The binder covers a mostly helical surface of the bacterial Killer protein. Two helices present aromatic and aliphatic side chains, bordered by charged residues and neighboring loops. The binder is an antibody Fv.

Target sequence: MIKSFKHKGLRKFFETGSVSGIQPGHKQKLRIRLIALDTATCIEDMNTPGWRLHSLKGDRQGLWAIDVNRNWRIVFEFKDGNAYIVDYEDYH

Starting design: VH: QVQLVQSGAEVKKPGASVKVSCKASGYTITDYILHWVRQAPGQGLEWMGRIEPDNGETKYAPRLQDRVTMTRDTSTSTVYMELSSLRSEDTAVYYCARTDRFVMKYWGQGTTVTVSS VL: DVVMTQSPLSLPVTLGQPASISCKSSQSLLFENVISFLNWFQQRPGQSPRRLIYWDSRLDSGVPDRFSGSGSGTDFTLKISRVEAEDVGVYYCMQNLQDHPTFGQGTRLEIK

The two are predicted to dock like this:
């Protein structure tokens, strides 16, 4: 289950359906990724082709990332079947 | 505890309008998308539209978009659905519903609207 | 619009026996080979609709585990392993892939 968010707009989208805090063109991809994350029981459940699941390094060690598109990703901590500090960021 | 309480039954003549209210308790109604769904006697469910919580933006079913208006009043935690130019085929039970995980979950008790000459 | 077609429209079942309801969509509801945008609702006589299953196979809270959902892309099934008297009602599938959700026409489950 998703237990906490870092990104306020992504939290609003998950909780309310409102797209005002996200890029509207990402709506479909974000819904699927959030539902998959909310129902995941292990990290391997997030290992979907095209999502490029990987762990982050350095100062962000202990976090996982999956792609939304070429420029955007979801970042989260995953522990004991739960997701924490779920974030949504532009990366290059 | 999430509750949606709708206004009472209405009897209308063809060509009139009806405005059904949906009052929320147990949460702030303007924080969640609210859908309207109707059901004609002996028929299935028909989605009418939805209203977005924080900006009042709406999306309507194409068949109804010329006759339906959805509004909200944040001060009373109430959403309204108004259907104009009523016809006999608009006789139905009208439901409001709130989403959870992007899918309708919490439903009002329904409001019967009867359109008869 | 995505057209949702249910079969059968009327389903008489003996108490304690299994029941199966089919739902077909006019286009695939599976996105990125991950999750189908297909949901199931129950409407008991005289009541508002009740969510049973959301996002293909996820059981809603308080729904008995004798209910299950499965499917692939365009073909979906709701199963009840052992029908009980309280299961009488109409069952609807709904797609939410598009901005305009659409419902199947409903399947009336009756005890014979």
């Amino acid at each position: 289950m998703i237990k906490s968010f870092k990104h306020k707009g992504l939290r609003k989208f998950f909780e309310t359906g409102s797209v005002s805090g996200i890029q509207p063109g990402h709506k479909q991809k974000l819904r699927i990724r959030l539902i998959a994350l909310d129902t995941a029981t292990c990290i391997e459940d997030m290992n979907t082709p095209g999502w490029r699941l990987h762990s982050l390094k350095g100062d962000r060690q202990g976090l996982w990332a999956i792609d939304v598109n070429r420029n955007w990703r979801i970042v989260f901590e995953f522990k004991d079947g739960n997701a924490y500090i779920v974030d949504y960021e532009d990366y290059h | 505890q999430v509750q949606l309480v709708q206004s009472g039954a209405e009897v209308k003549k063809p060509g009139a309008s009806v405005k059904v209210s949906c009052k929320a308790s147990g949460y702030t109604i303007t924080d969640y998308i609210l859908h309207w769904v109707r059901q004609a006697p002996g028929q299935g469910l028909e989605w009418m539209g939805r209203i977005e919580p924080d900006n009042g933006e709406t999306k309507y079913a194409p068949r109804l978009q010329d006759r339906v208006t959805m509004t909200r009043d944040t001060s009373t935690s109430t959403v309204y659905m108004e259907l104009s130019s009523l016809r006999s085929e608009d006789t139905a039970v009208y439901y409001c519903a709130r989403t959870d995980r992007f899918v309708m979950k919490y439903w009002g008790q329904g409001t019967t609207v009867t359109v008869s000459s | 619009d995505v057209v949702m077609t249910q079969s059968p429209l009327s389903l008489p079942v003996t108490l304690g026996q299994p029941a199966s309801i089919s739902c077909k969509s006019s286009q695939s509801l599976l996105f990125e080979n991950v999750i189908s945008f297909l949901n199931w609702f129950q409407q008991r006589p005289g009541q508002s609709p009740r969510r049973l299953i959301y996002w293909d196979s996820r059981l809603d809270s308080g729904v008995p585990d004798r209910f299950s959902g499965s499917g692939s892309g365009t073909d979906f099934t709701l199963k009840i392993s052992r029908v009980e008297a309280e299961d009488v009602g109409v069952y609807y599938c709904m797609q939410n892939l598009q901005d305009h959700p659409t419902f199947g026409q409903g399947t009336r489950l009756e005890i014979k």

All structures and effects on binding described here are computed rather than measured, and they may be mistaken. Binder residues carry H: for the heavy chain or L: for the light chain, numbered sequentially along each, while target residues have no prefix. Each variant is made from, and compared with, the incumbent, the best design so far.

What does L:F31->Y do in CDR-L1?

Result: Predicted binding is about the same, and the starting design stays. Either ring rests against Q28, K29 and I32, so the added hydroxyl seems to offer little.

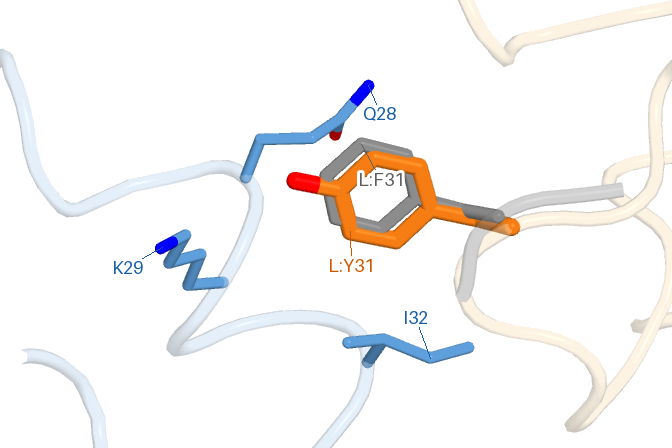
L:F31->Y beside Q28, K29 and I32, with the old side chain gray, the new one orange and target residues blue. Each close-up shows one of several predicted models, with close polar atoms joined by dashes; the text counts only contacts that most of the models share.

How does H:T99->E fare in CDR-H3?

Result: The variant is a better predicted binder and becomes the incumbent. Threonine only grazes T16 and glutamate has no stable target contact, so direct contacts do not explain the gain. The effect may be indirect: among other shifts, H:P53 now meets S18 and H:F102 trades G17 for L34.

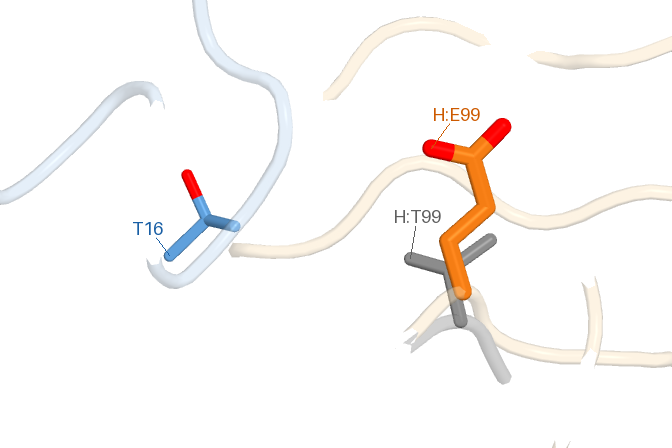
H:T99->E near T16.

What follows from H:P53->T/L:D99->T, in CDR-H2 and CDR-L3?

Result: The pair is computed to be roughly neutral and is not kept. Proline's packing on S18 and aspartate's salt bridge to K27 both disappear. The binder shifts, bringing H:I29 against K12 and T16 and pairing H:D31 with K12, which may compensate.

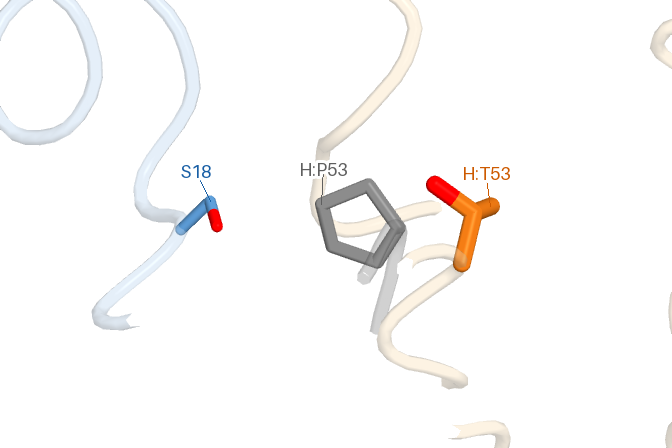
H:P53->T near S18.

What about H:F102->M/L:E32->Q, in CDR-H3 and CDR-L1?

Result: This is a far poorer predicted binder, and it is dropped. In the incumbent, H:F102 lies against F13, F14, R31, L34 and I35, while L:E32 forms a salt bridge with R33 and a hydrogen bond with W51. The variant cannot be placed reliably on the target. Losing the ring, the charge or both could be responsible.

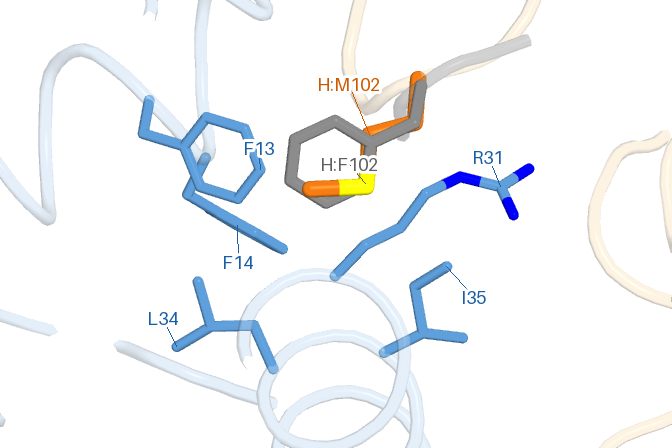
H:F102->M among F13, F14, R31, L34 and I35.

How does H:F102->I/L:R58->I, in CDR-H3 and CDR-L2, compare?

Result: The combination is computed to be strongly unfavorable, so the incumbent stands. Again no dependable bound arrangement emerges. Branched isoleucine may fit poorly where the flat ring lay, and it cannot reproduce the hydrogen bond from L:R58 to T39. The two effects cannot be separated.

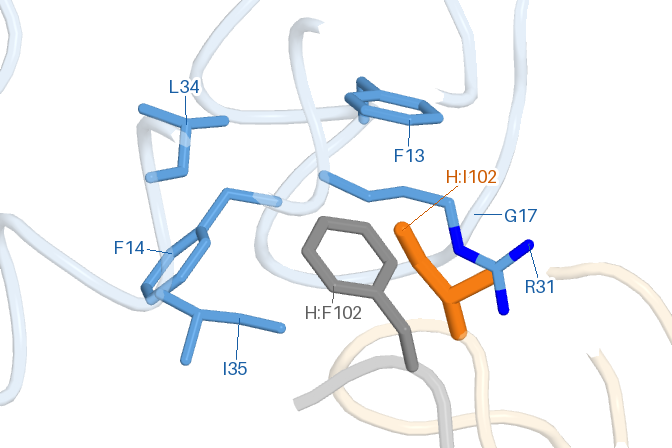
H:F102->I among F13, F14, G17, R31, L34 and I35.

What happens with H:R101->G/L:W55->Y, in the same two loops?

Result: A much poorer predicted binder emerges and is set aside. Arginine packs against F14 and I35 and pairs with D38, whereas glycine merely brushes F14 and may loosen the loop. Tyrosine keeps tryptophan's contact with I35 but not with R31. Either loss of bulk could matter.

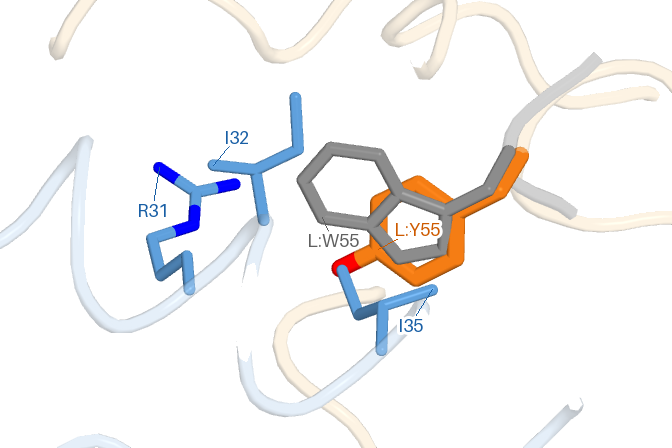
L:W55->Y beside R31, I32 and I35.

What is the effect of H:R101->W/L:F31->Q, in CDR-H3 and CDR-L1?

Result: The pair is computed to be favorable, and both mutations enter the incumbent. Tryptophan gives up I35 and the D38 salt bridge and lies against F14 and E15. Glutamine retains I32 but leaves Q28 and K29. Elsewhere, H:D31 gains a salt bridge to K12 and a backbone hydrogen bond to T16. Closer engagement of that helix may explain the gain, though neither mutation can be credited alone.

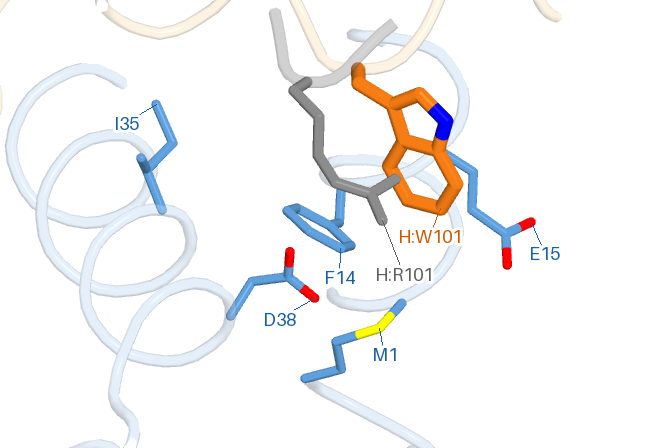
H:R101->W with M1, F14, E15, I35 and D38.

How does the design respond to H:E52->H in CDR-H2?

Result: It becomes a far poorer predicted binder, and the mutation is discarded. Glutamate only skims G17 and V19, and histidine makes no lasting contact. However, H:I33 loses its backbone hydrogen bond to T16 and its packing on G17, and H:D54 loses its salt bridge to K12. The glutamate may therefore help position its neighbors.

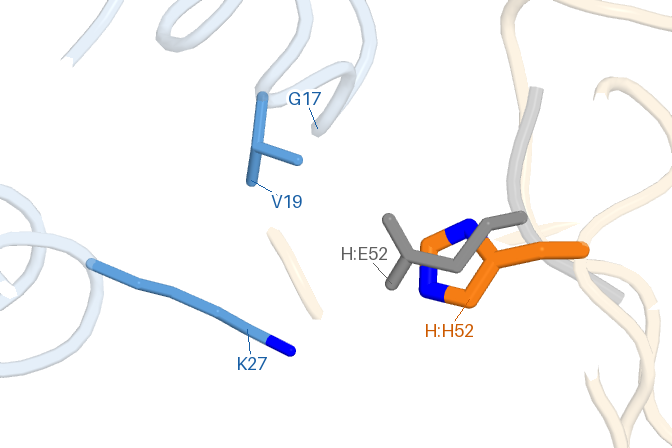
H:E52->H near G17, V19 and K27.

What comes of H:D54->E/L:F37->L, in CDR-H2 and CDR-L1?

Result: Predicted binding hardly moves, and the incumbent remains. The longer acid preserves the K12 salt bridge and the hydrogen bonds to S18 and S20. Leucine keeps I32 but loses R31 and I35, perhaps offset by a new backbone hydrogen bond between H:W101 and E15.

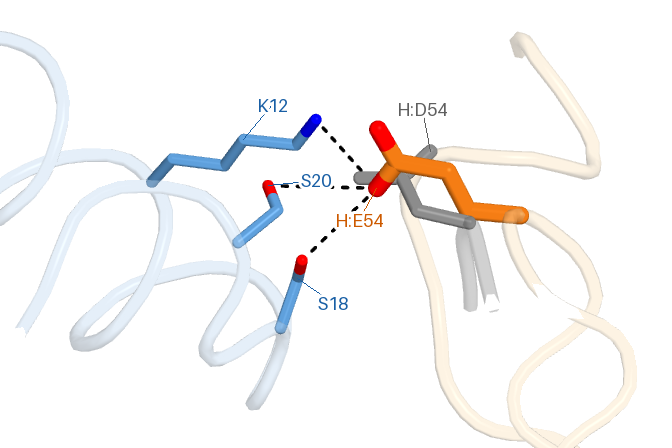
H:D54->E beside K12, S18 and S20.

And L:F37->Y on its own?

Result: The mutation is computed to be highly unfavorable and is left behind. Phenylalanine touches R31, I32 and I35, but tyrosine touches only R31, and the backbone bond from H:I33 to T16 is lost. Since leucine is tolerated in the preceding pair, the likelier problem is fitting an extra polar hydroxyl against this helix.

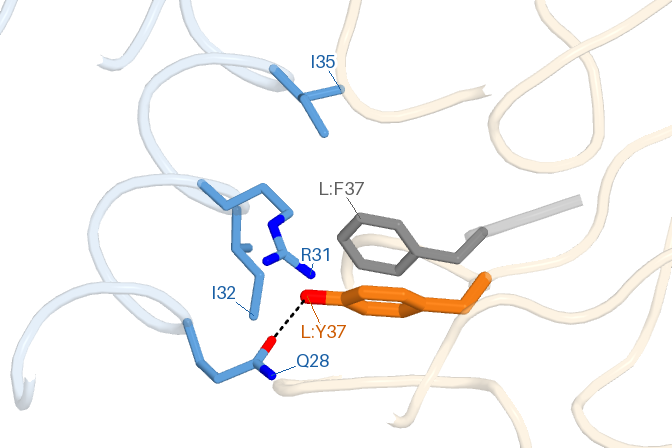
L:F37->Y beside Q28, R31, I32 and I35.

Where does H:W101->H/L:I35->V, in CDR-H3 and CDR-L1, lead?

Result: It yields a better predicted binder, which takes over as incumbent. Histidine keeps F14 and replaces packing on E15 with a backbone-to-backbone hydrogen bond. Valine holds the target's I35 and A36 and adds I32. The smaller side chains may let both loops settle more snugly, but their separate contributions are unknown.

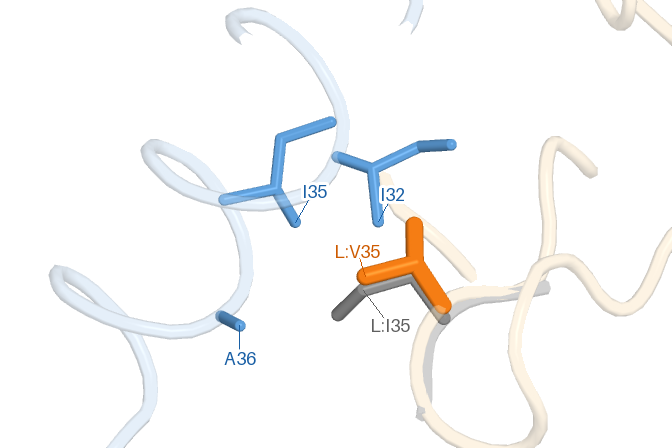
L:I35->V beside target residues I32, I35 and A36.

What does H:F102->L/L:V35->A do in those same loops?

Result: This variant is a poorer predicted binder and is not adopted. Leucine still meets F13, F14 and R31 but misses I35, while alanine loses A36. Both remain hydrophobic, so reduced coverage of the helix is a plausible cause.

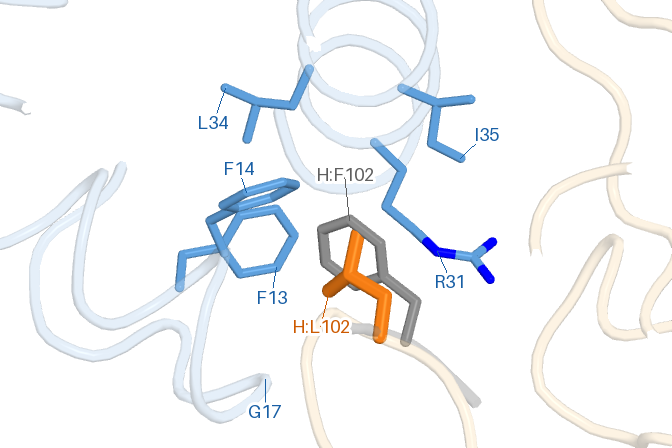
H:F102->L among F13, F14, G17, R31, L34 and I35.

How does L:R58->Q fare in CDR-L2?

Result: The change is computed to be unfavorable, so arginine stays. It forms a salt bridge with D38 and hydrogen bonds to T39 and the D38 backbone, whereas glutamine simply rests on T39. This acidic end of the helix appears to suit a long, positively charged donor.

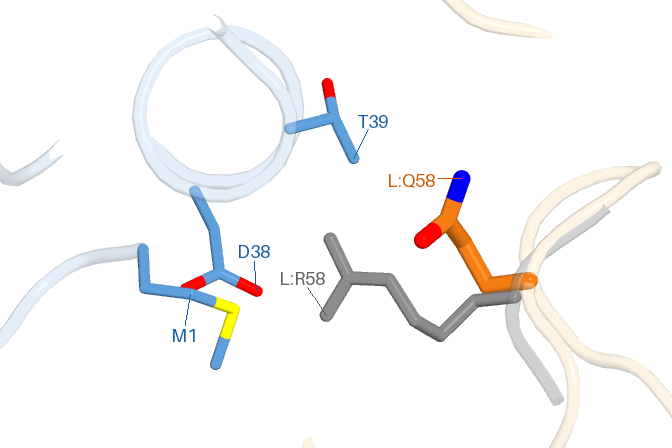
L:R58->Q near M1, D38 and T39.

What happens with H:I29->F in CDR-H1?

Result: Predicted binding is essentially unchanged, and isoleucine is retained. Neither side chain makes a persistent target contact here, which probably explains the indifference.

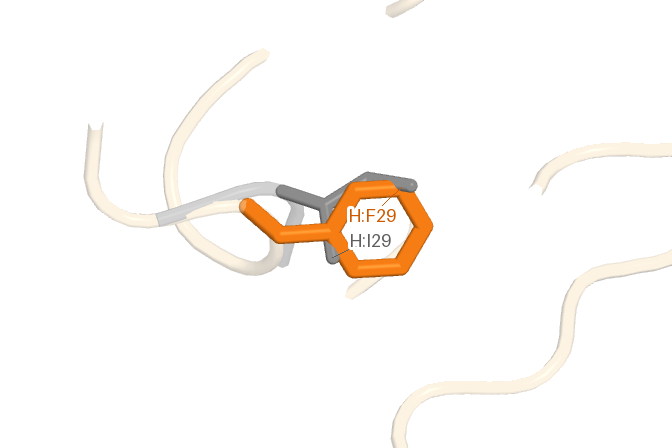
H:I29->F, with no target residue near enough to draw.

What is the effect of H:H101->R in CDR-H3?

Result: Restoring arginine gives a poorer predicted binder, so histidine remains. Arginine keeps F14 and regains the D38 salt bridge, but the backbone bond to E15 goes, as does the pairing of H:D31 with K12. A further salt bridge to D38, which L:R58 already engages, may not repay that rearrangement.

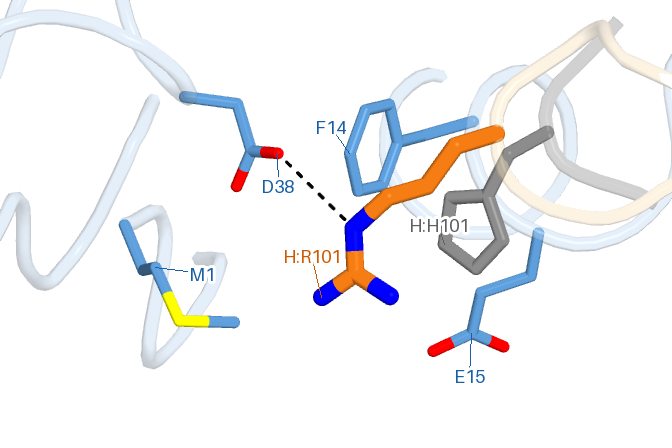
H:H101->R with M1, F14, E15 and D38.

How does H:D31->S/L:E32->D, in CDR-H1 and CDR-L1, compare?

Result: The pair is computed to be about neutral and is not carried forward. Serine loses the K12 salt bridge but keeps the backbone bond to T16 and packs against that residue. The shorter light-chain acid still reaches I32, R33 and W51, suggesting that its exact length is not critical.

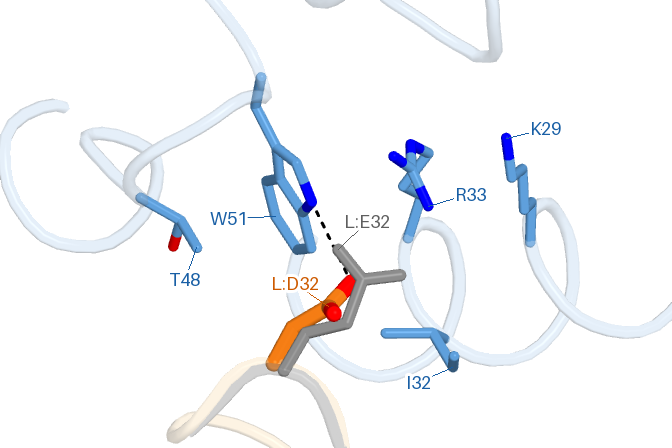
L:E32->D among K29, I32, R33, T48 and W51.

The best design overall carries H:T99->E/H:R101->H/L:F31->Q/L:I35->V. It is a far better predicted binder than the start, and its interface is modelled with confidence.

Final design: VH: QVQLVQSGAEVKKPGASVKVSCKASGYTITDYILHWVRQAPGQGLEWMGRIEPDNGETKYAPRLQDRVTMTRDTSTSTVYMELSSLRSEDTAVYYCAREDHFVMKYWGQGTTVTVSS VL: DVVMTQSPLSLPVTLGQPASISCKSSQSLLQENVVSFLNWFQQRPGQSPRRLIYWDSRLDSGVPDRFSGSGSGTDFTLKISRVEAEDVGVYYCMQNLQDHPTFGQGTRLEIK

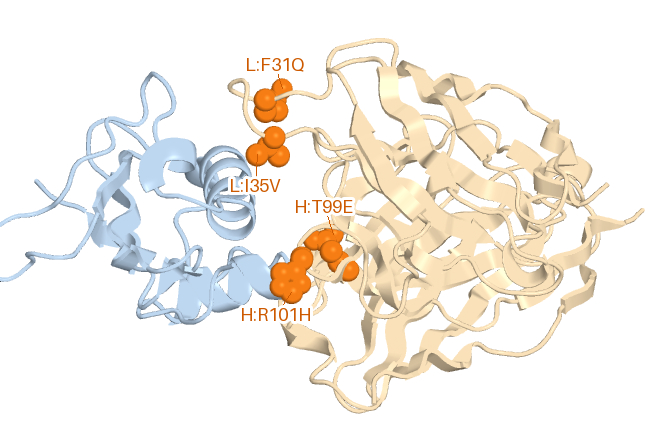
The final complex, with the target pale blue, the binder pale orange and side chains that differ from the start as orange spheres.

Against this target, the predictions favor a hydrophobic center: phenylalanine at H:102 against F13, F14, R31 and I35, a nonpolar side chain at L:37, and valine at L:35 against I32, I35 and A36. The evidence for H:102 and L:35 comes only from paired mutations. At H:101 they prefer histidine, touching F14 and bonding through its backbone to E15, over arginine.

Around that center, they favor arginine at L:58 for D38 and T39, an acid at L:32 for R33 and W51, and an intact backbone bond between H:I33 and T16. Glutamates at H:52 and H:99 are preferred despite little direct contact. The changes to avoid are tyrosine at L:37, histidine at H:52 and glutamine at L:58, and, less certainly, glycine at H:101 or a nonaromatic residue at H:102.